The binder covered a largely nonpolar surface of an archaeal Trm112p-like protein from Thermoproteota, formed by the target's first helix, the loop after it and a proline-containing stretch near residue ninety. Charged side chains lined the edges. All structures and binding effects described here were predicted by computer, and none was measured in a laboratory.

Target sequence: MYMTLDVLACPYCKDEGFPLKLYVIEKKKVKRKRPPKEKPYCELYCGYLGKYLKDVRDPPCEQCLDEEVVTGVLVCPKCGRWFPIIDGIPHMLPDELRNKEEDLKFLRKYKDLLPEEVLSGKPWGIK

Starting binder, an 85-residue miniprotein: DFSRYILKFILIHFLAIFFYAANLSEEVYEELKEKVENVDDNSESIIKALEEFIESDEFKKASEDNKDFLRKRKKKIKRFIEKFD

Computed backbone of the complex, before any changes:
Amino acid sequence: MYMTLDVLACPYCKDEGFPLKLYVIEKKKVKRKRPPKEKPYCELYCGYLGKYLKDVRDPPCEQCLDEEVVTGVLVCPKCGRWFPIIDGIPHMLPDELRNKEEDLKFLRKYKDLLPEEVLSGKPWGIK
Amino acid sequence: DFSRYILKFILIHFLAIFFYAANLSEEVYEELKEKVENVDDNSESIIKALEEFIESDEFKKASEDNKDFLRKRKKKIKRFIEKFD
Repeated sequence: MYMTLDVLACPYCKDEGFPLKLYVIEKKKVKRKRPPKEKPYCELYCGYLGKYLKDVRDPPCEQCLDEEVVTGVLVCPKCGRWFPIIDGIPHMLPDELRNKEEDLKFLRKYKDLLPEEVLSGKPWGIK
Repeated sequence: DFSRYILKFILIHFLAIFFYAANLSEEVYEELKEKVENVDDNSESIIKALEEFIESDEFKKASEDNKDFLRKRKKKIKRFIEKFD
């Protein structure tokens, strides 16, 4: 999950919607996966540290592989659209294909753990 | 395996980008999503699916700027996937 922030971009904002901002709600330790051949594993952005790689001397790539985000939210830095992470999977659907009732249910469930920019975000929020 | 699970999600993400960049209808999006869900969860099959998207009639109708963007996204995703081979 963390490494995918090096690749994921907002479907609406394209390059200006990168990197996505990550809010972690639930995470777990995982059995170490087969690592990439060499460090750093990412090209531009360390999703584990929330920093561009050019600003990081030694990213903790082994720690990144030992941890998975189970529940969380991704936010586009340009337009403020939020996307839920459910069971370790980001659900980055077009607005037209999102289920508003399920999205609002998710926000209500985690409202005490999420910042205002998510709770009042796009395409819809609870505030 | 991490790479297998993540690969299908990455392809669905590309499809969402493709939806807006190529101005897909909801019907075409759902048809392509069904195809994506049936793609084998390995690097070769996922990369092949990405190549098929940029060879499609839907891609050909996109603006030149959006075609270039989609090609760059495909290349970045391919490099990401290949790190886990």

Binder helix 1 lay across target T4, L8, P11 and P94, helix 2 reached target E96 and L97, and helix 5 ran past target K14, V7, E43 and M3. Changed positions below always belong to the binder. Each round was built on, and compared with, the best design so far, called the reference.

## Round 1: positions 6 and 76

With I to M at position 6 and K to R at position 76, predicted affinity increased. In helix 1, M6 kept isoleucine's contact with target T4. In helix 5, R76 retained lysine's hydrogen bond to the target D6 backbone and salt bridge to E43, adding a salt bridge to D6 and packing against D6 and L44. Arginine's broad charged group plausibly suited this acidic site, although neither change was tested alone. Both entered the reference.

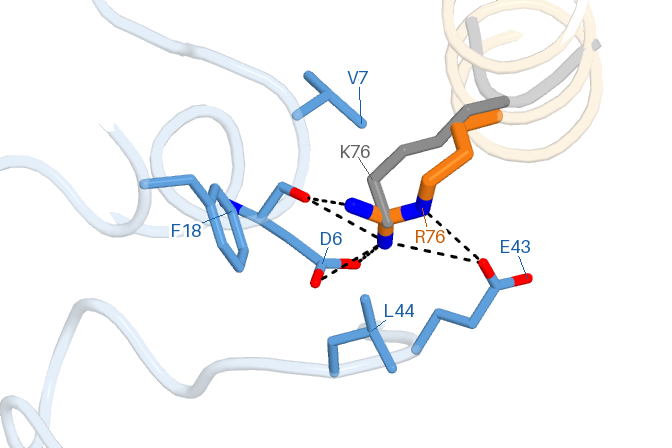
K to R at position 76 beside target D6, E43 and L44, with the old side chain gray, the new one orange and target residues blue. Each close-up shows one of several predicted models, with close polar atoms joined by dashes; the text goes by what most predictions agree on, which may be fewer bonds.

## Round 2: positions 2 and 72

Changing F to N at position 2 and K to R at position 72 left computed binding about level. The loop residue at position 2 lost its contact with target R32, while R72 in helix 5 gained a salt bridge to target D15. These effects may have cancelled, or both been minor. The reference stayed.

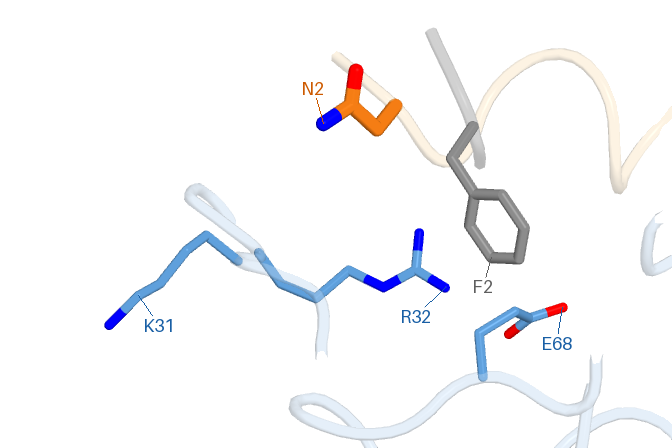
F to N at position 2, with target K31, R32 and E68.

## Round 3: positions 1, 73 and 77

The design with D to N at position 1, R to K at position 73 and I to T at position 77 ranked about the same. K73 preserved the hydrogen bond to the target V7 backbone, and the other positions gave up only marginal contacts. Nothing was carried forward.

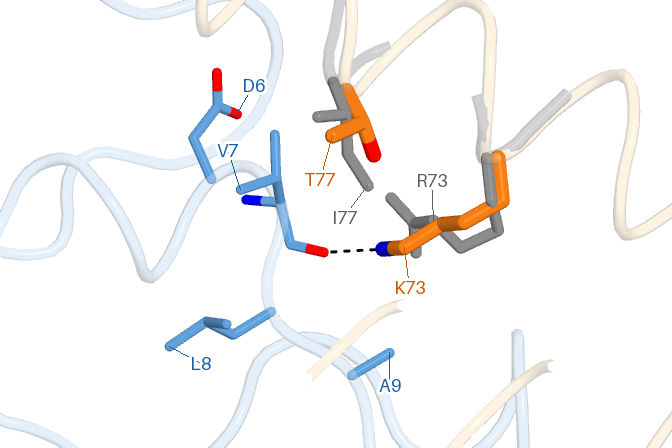
R to K at position 73 and I to T at position 77, near target D6, V7, L8 and A9.

## Round 4: positions 1, 9 and 66

After D to N at position 1, F to V at position 9 and N to D at position 66, computed binding went down. F9 in helix 1 had spanned target T4, L8, I89 and P90, whereas the smaller valine reached only I89 and P90. That loss may have outweighed N1's contact with target K33 and D66's salt bridge to target K14, formerly a hydrogen bond. The reference was kept.

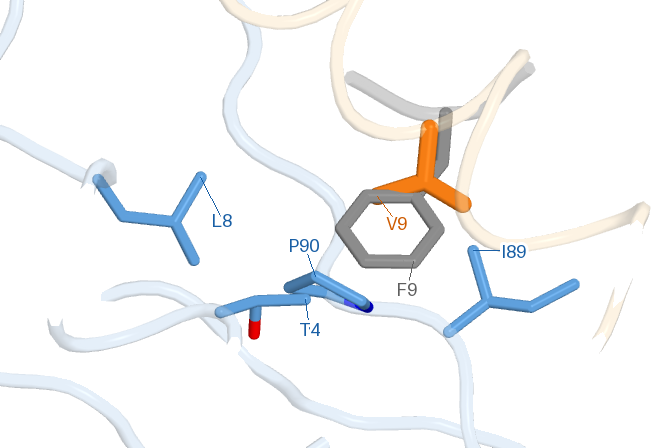
F to V at position 9, among target T4, L8, I89 and P90.

## Round 5: positions 13, 19 and 66

Combining H to N at position 13, F to Y at position 19 and N to D at position 66 left predicted affinity essentially unchanged. In helix 1, N13 reproduced histidine's contacts with target L8 and M92 and its hydrogen bond to the A9 backbone. Y19 held target P94 but lost E96, and D66 again paired with target K14. The reference stood.

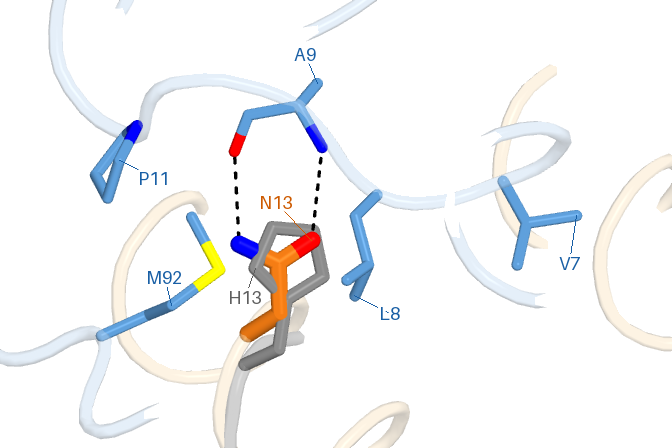
H to N at position 13, with target L8, A9 and M92.

## Round 6: positions 76 and 79

The variant carrying R to Q at position 76 and R to G at position 79 underperformed in silico. Q76 merely grazed target V7 and L44, and G79 lost contact, so the salt bridges to target D6 and E43 disappeared. This acidic patch seemed to favor positive charge, though glycine may also have destabilized helix 5. Both arginines were retained.

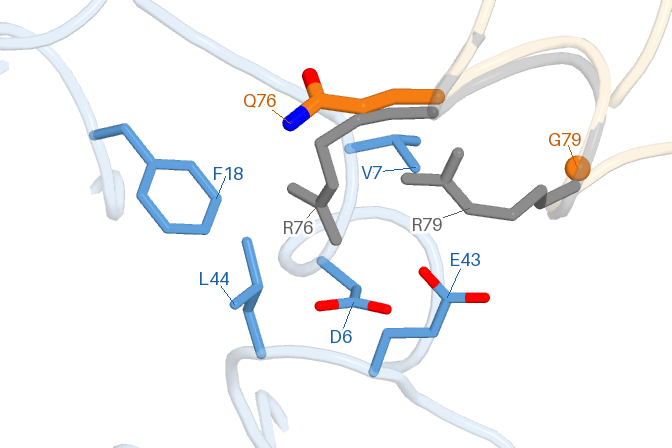
R to Q at position 76 and R to G at position 79, facing target D6, E43 and L44.

## Round 7: positions 19 and 69

Predicted affinity decreased sharply with F to G at position 19 and F to H at position 69. Glycine left nothing to cover target P94 and E96, and H69 in helix 5 kept target K14 but lost D15. Binder A16 and I17 also came away from target P11, suggesting that a whole stretch of helix 1 had loosened. The pair was discarded.

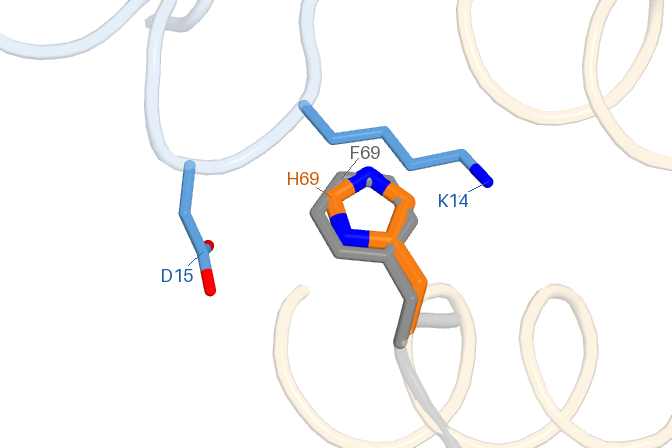
F to H at position 69, beside target K14 and D15.

## Round 8: positions 19 and 30

With F to L at position 19 and E to P at position 30, the design ranked worse. Leucine only brushed target L97 instead of covering P94 and E96, and binder Y20 lost its hold on target P11 and the D95 backbone. A flat ring may fit better here, but proline could also have distorted helix 2. Neither change was kept.

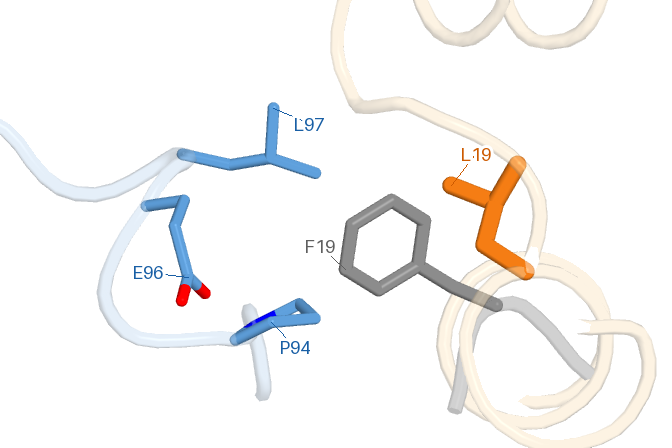
F to L at position 19, with target P94, E96 and L97.

## Round 9: positions 1, 3 and 73

Together, D to F at position 1, S to Y at position 3 and R to Q at position 73 were predicted to boost binding. F1 rested against target K33, which aspartate had only skimmed, and Y3 reached target R32, where serine had made no lasting contact. Rings can lie along the aliphatic stems of such basic residues. Q73 maintained the hydrogen bond to the target V7 backbone. The credit could not be divided, and all three joined the reference.

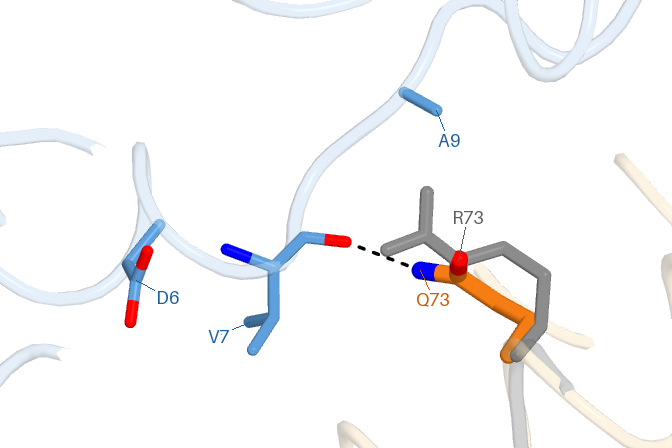
R to Q at position 73, near target D6, V7 and A9.

## Round 10: positions 29 and 84

Computed binding held roughly steady after Y to F at position 29 and F to T at position 84. F29 in helix 2 still covered target P94 and L97, so the hydroxyl appeared dispensable. T84, at the end of helix 5, lost target P35 and most contact with M3 at little apparent cost. The reference remained.

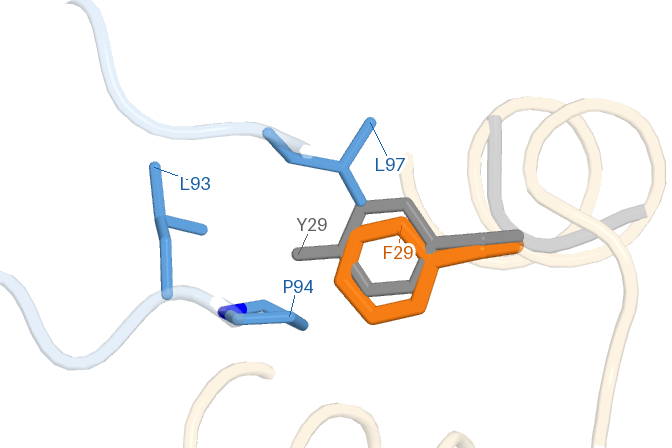
Y to F at position 29, with target L93, P94 and L97.

## Round 11: positions 9 and 76

The pairing of F to I at position 9 with R to K at position 76 ranked far worse. Isoleucine lost target T4 and L8, while lysine kept the hydrogen bond to the target D6 backbone but neither salt bridge, to D6 or E43. Weakening both helices' contacts at once probably explained the size of the drop. Both changes were dropped.

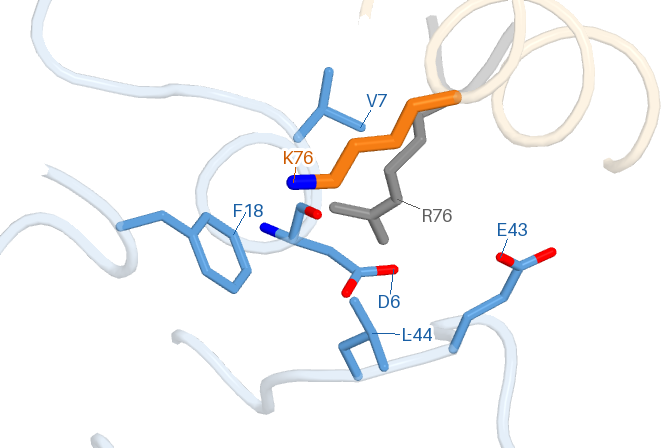
R to K at position 76, with target D6, V7, F18, E43 and L44.

## Round 12: positions 13 and 69

A design with H to N at position 13 and F to Y at position 69 outperformed the reference in silico. N13 matched histidine's contacts, Y69 stayed against target K14 and D15, and binder I10 gained target T4 and V7. Tyrosine's hydroxyl might suit that charged edge, but the contacts at the changed positions did not explain the gain. This became the reference.

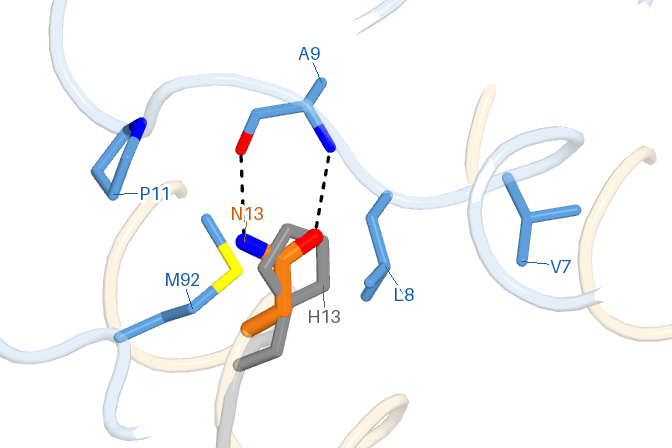
H to N at position 13, among target V7, L8, A9, P11 and M92.

## Round 13: positions 21, 39 and 66

Introducing A to I at position 21, V to A at position 39 and N to D at position 66 was predicted to diminish binding. I21 in helix 1 newly touched target K14, and D66 formed a salt bridge with it, while loop position 39 remained off the interface. These added contacts left the decline unexplained. The reference was unchanged.

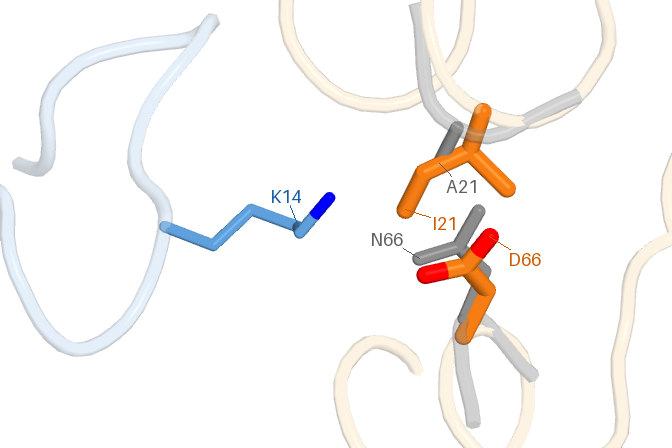
N to D at position 66 and A to I at position 21, around target K14.

## Round 14: positions 9, 20 and 83

With F to V at position 9, Y to V at position 20 and K to N at position 83, predicted affinity hardly moved. V9 lost target T4 and I89. V20 in helix 1 kept target P11 and Y12 but lost P94 and the hydrogen bonds to E96 and the D95 backbone. N83 in helix 5 added a hydrogen bond to target K37, which may have compensated. None was adopted.

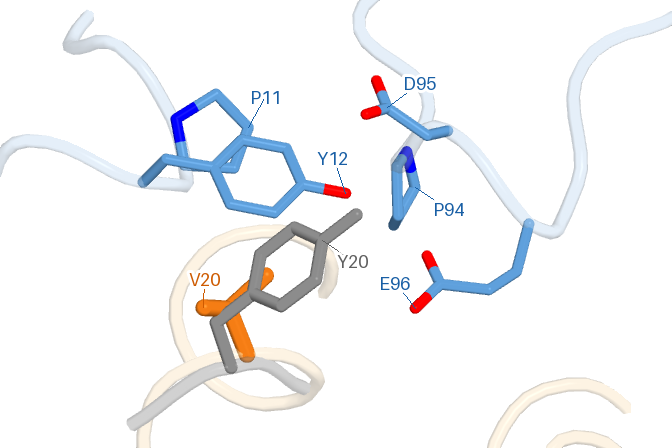
Y to V at position 20, with target P11, Y12, P94, D95 and E96.

## Round 15: positions 20 and 72

Computed binding went down with Y to V at position 20 and K to R at position 72. Either basic residue formed a salt bridge with target D15, so the likelier cause was valine, too short to reach target P94 and unable to replace tyrosine's hydrogen bonds. The reference stayed.

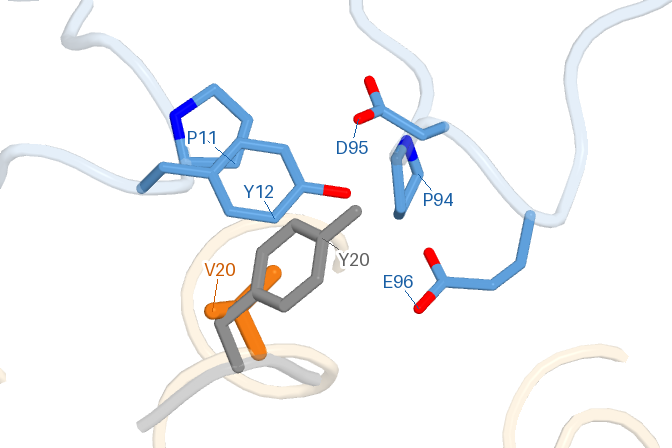
Y to V at position 20, beside target P11, Y12 and P94.

## Round 16: positions 20 and 77

The combination of Y to V at position 20 and I to T at position 77 underperformed in silico. Position 77 only grazed target V7 before and after, whereas V20 again gave up target P94, D95 and E96. This strengthened the case for tyrosine, despite the level result in round 14. The reference was retained.

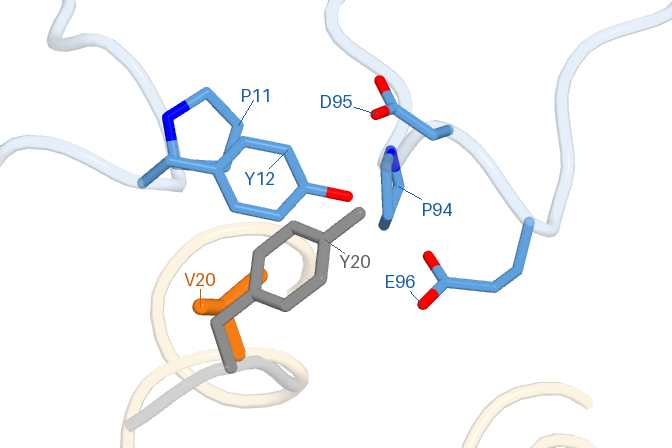
Y to V at position 20, near target P94, D95 and E96.

## Round 17: positions 14 and 73

After F to L at position 14 and Q to K at position 73, predicted affinity decreased steeply. Position 14 in helix 1 had no lasting target contact either way, and K73 kept the hydrogen bond to the target V7 backbone. Binder K72 lost its salt bridge to target D15, but the contacts hardly explained so large a fall. F14 may have supported the binder's own fold. Neither change was carried forward.

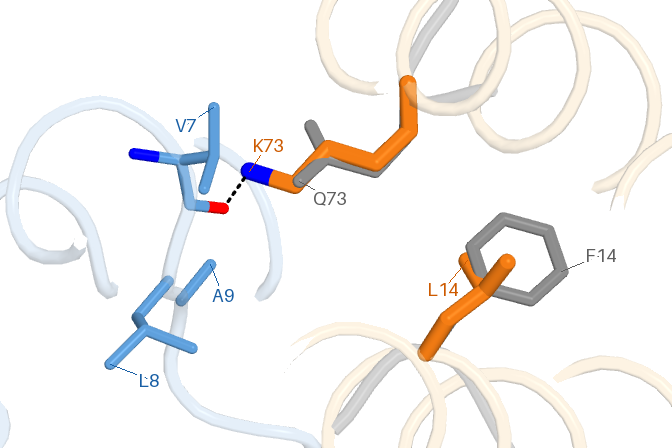
Q to K at position 73 and F to L at position 14, with target V7, L8 and A9.

## Round 18: positions 17, 20 and 73

The variant with I to A at position 17, Y to V at position 20 and Q to K at position 73 ranked worse. A17 scarcely reached target P11, V20 shed the same contacts as before, and K73 still bonded to the target V7 backbone. Thinner coverage of the target's prolines was a plausible cause. The reference held.

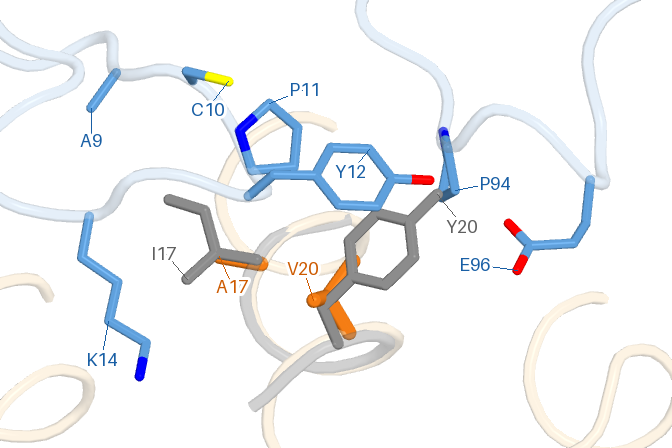
Y to V at position 20 and I to A at position 17, around target P11, Y12, P94 and E96.

## Round 19: positions 5, 19 and 80

With Y to K at position 5, F to L at position 19 and F to N at position 80, computed binding fell a long way. K5 lost a faint contact with target I89, and L19 kept P94 but not E96 or L97. N80 in helix 5 gained a hydrogen bond to target D6 but uncovered M3 and T4. That bond apparently could not make up for the lost aromatic packing, and the changes were rejected.

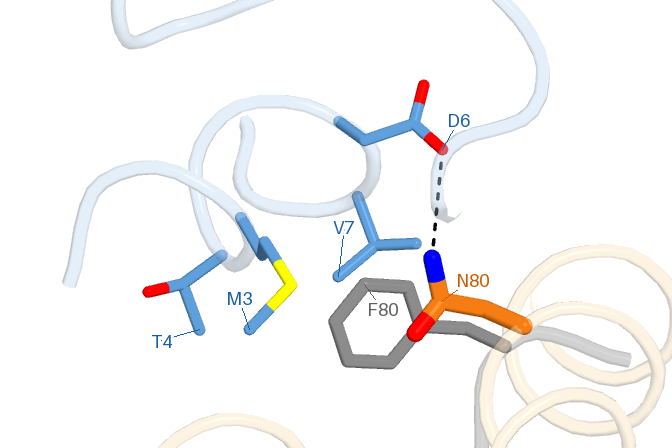
F to N at position 80, with target M3, T4, D6 and V7.

## The resulting design

The best design was the reference from round 12, carrying the changes of rounds 1, 9 and 12. It ranked far better than the start, with a confidently predicted interface.

Final binder: FFYRYMLKFILINFLAIFFYAANLSEEVYEELKEKVENVDDNSESIIKALEEFIESDEFKKASEDNKDYLRKQKKRIKRFIEKFD

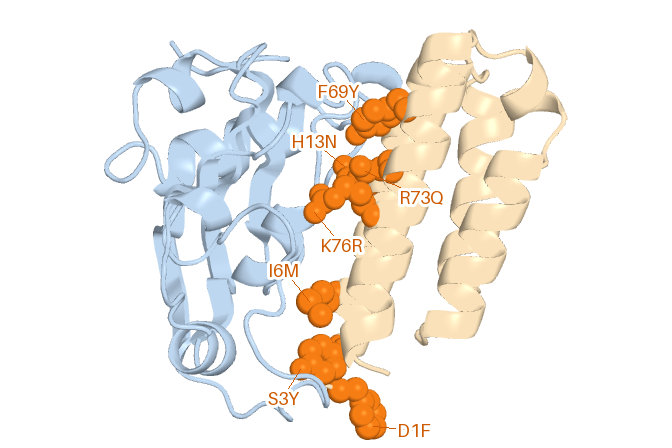
The whole final complex, with the target pale blue, the binder pale orange and side chains that differ from the start as orange spheres.

## What this target wants from a binder

The predictions favored broad nonpolar coverage, largely by aromatic side chains: binder F9 over target T4, L8, I89 and P90, binder F19 over target P94 to L97, and binder F80 over target M3, T4 and V7. Binder I17 covered target P11, and Y20 combined proline packing with hydrogen bonds to target D95 and E96.

At the edges, they favored arginine at positions 76 and 79 opposite the acidic patch of target D6 and E43, tyrosine at 69 beside target K14 and D15, and rings at 1 and 3 near target R32 and K33. A small hydrogen-bonding residue sufficed at 13, and glutamine served at 73. Positions 29 and 84 tolerated the substitutions tried.

The predictions generally disfavored shrinking the central aromatic residues, removing the arginines or replacing binder F14, and adding a salt bridge to target K14 never accompanied a gain. Because changes always came in groups, these preferences remain inferences about individual positions.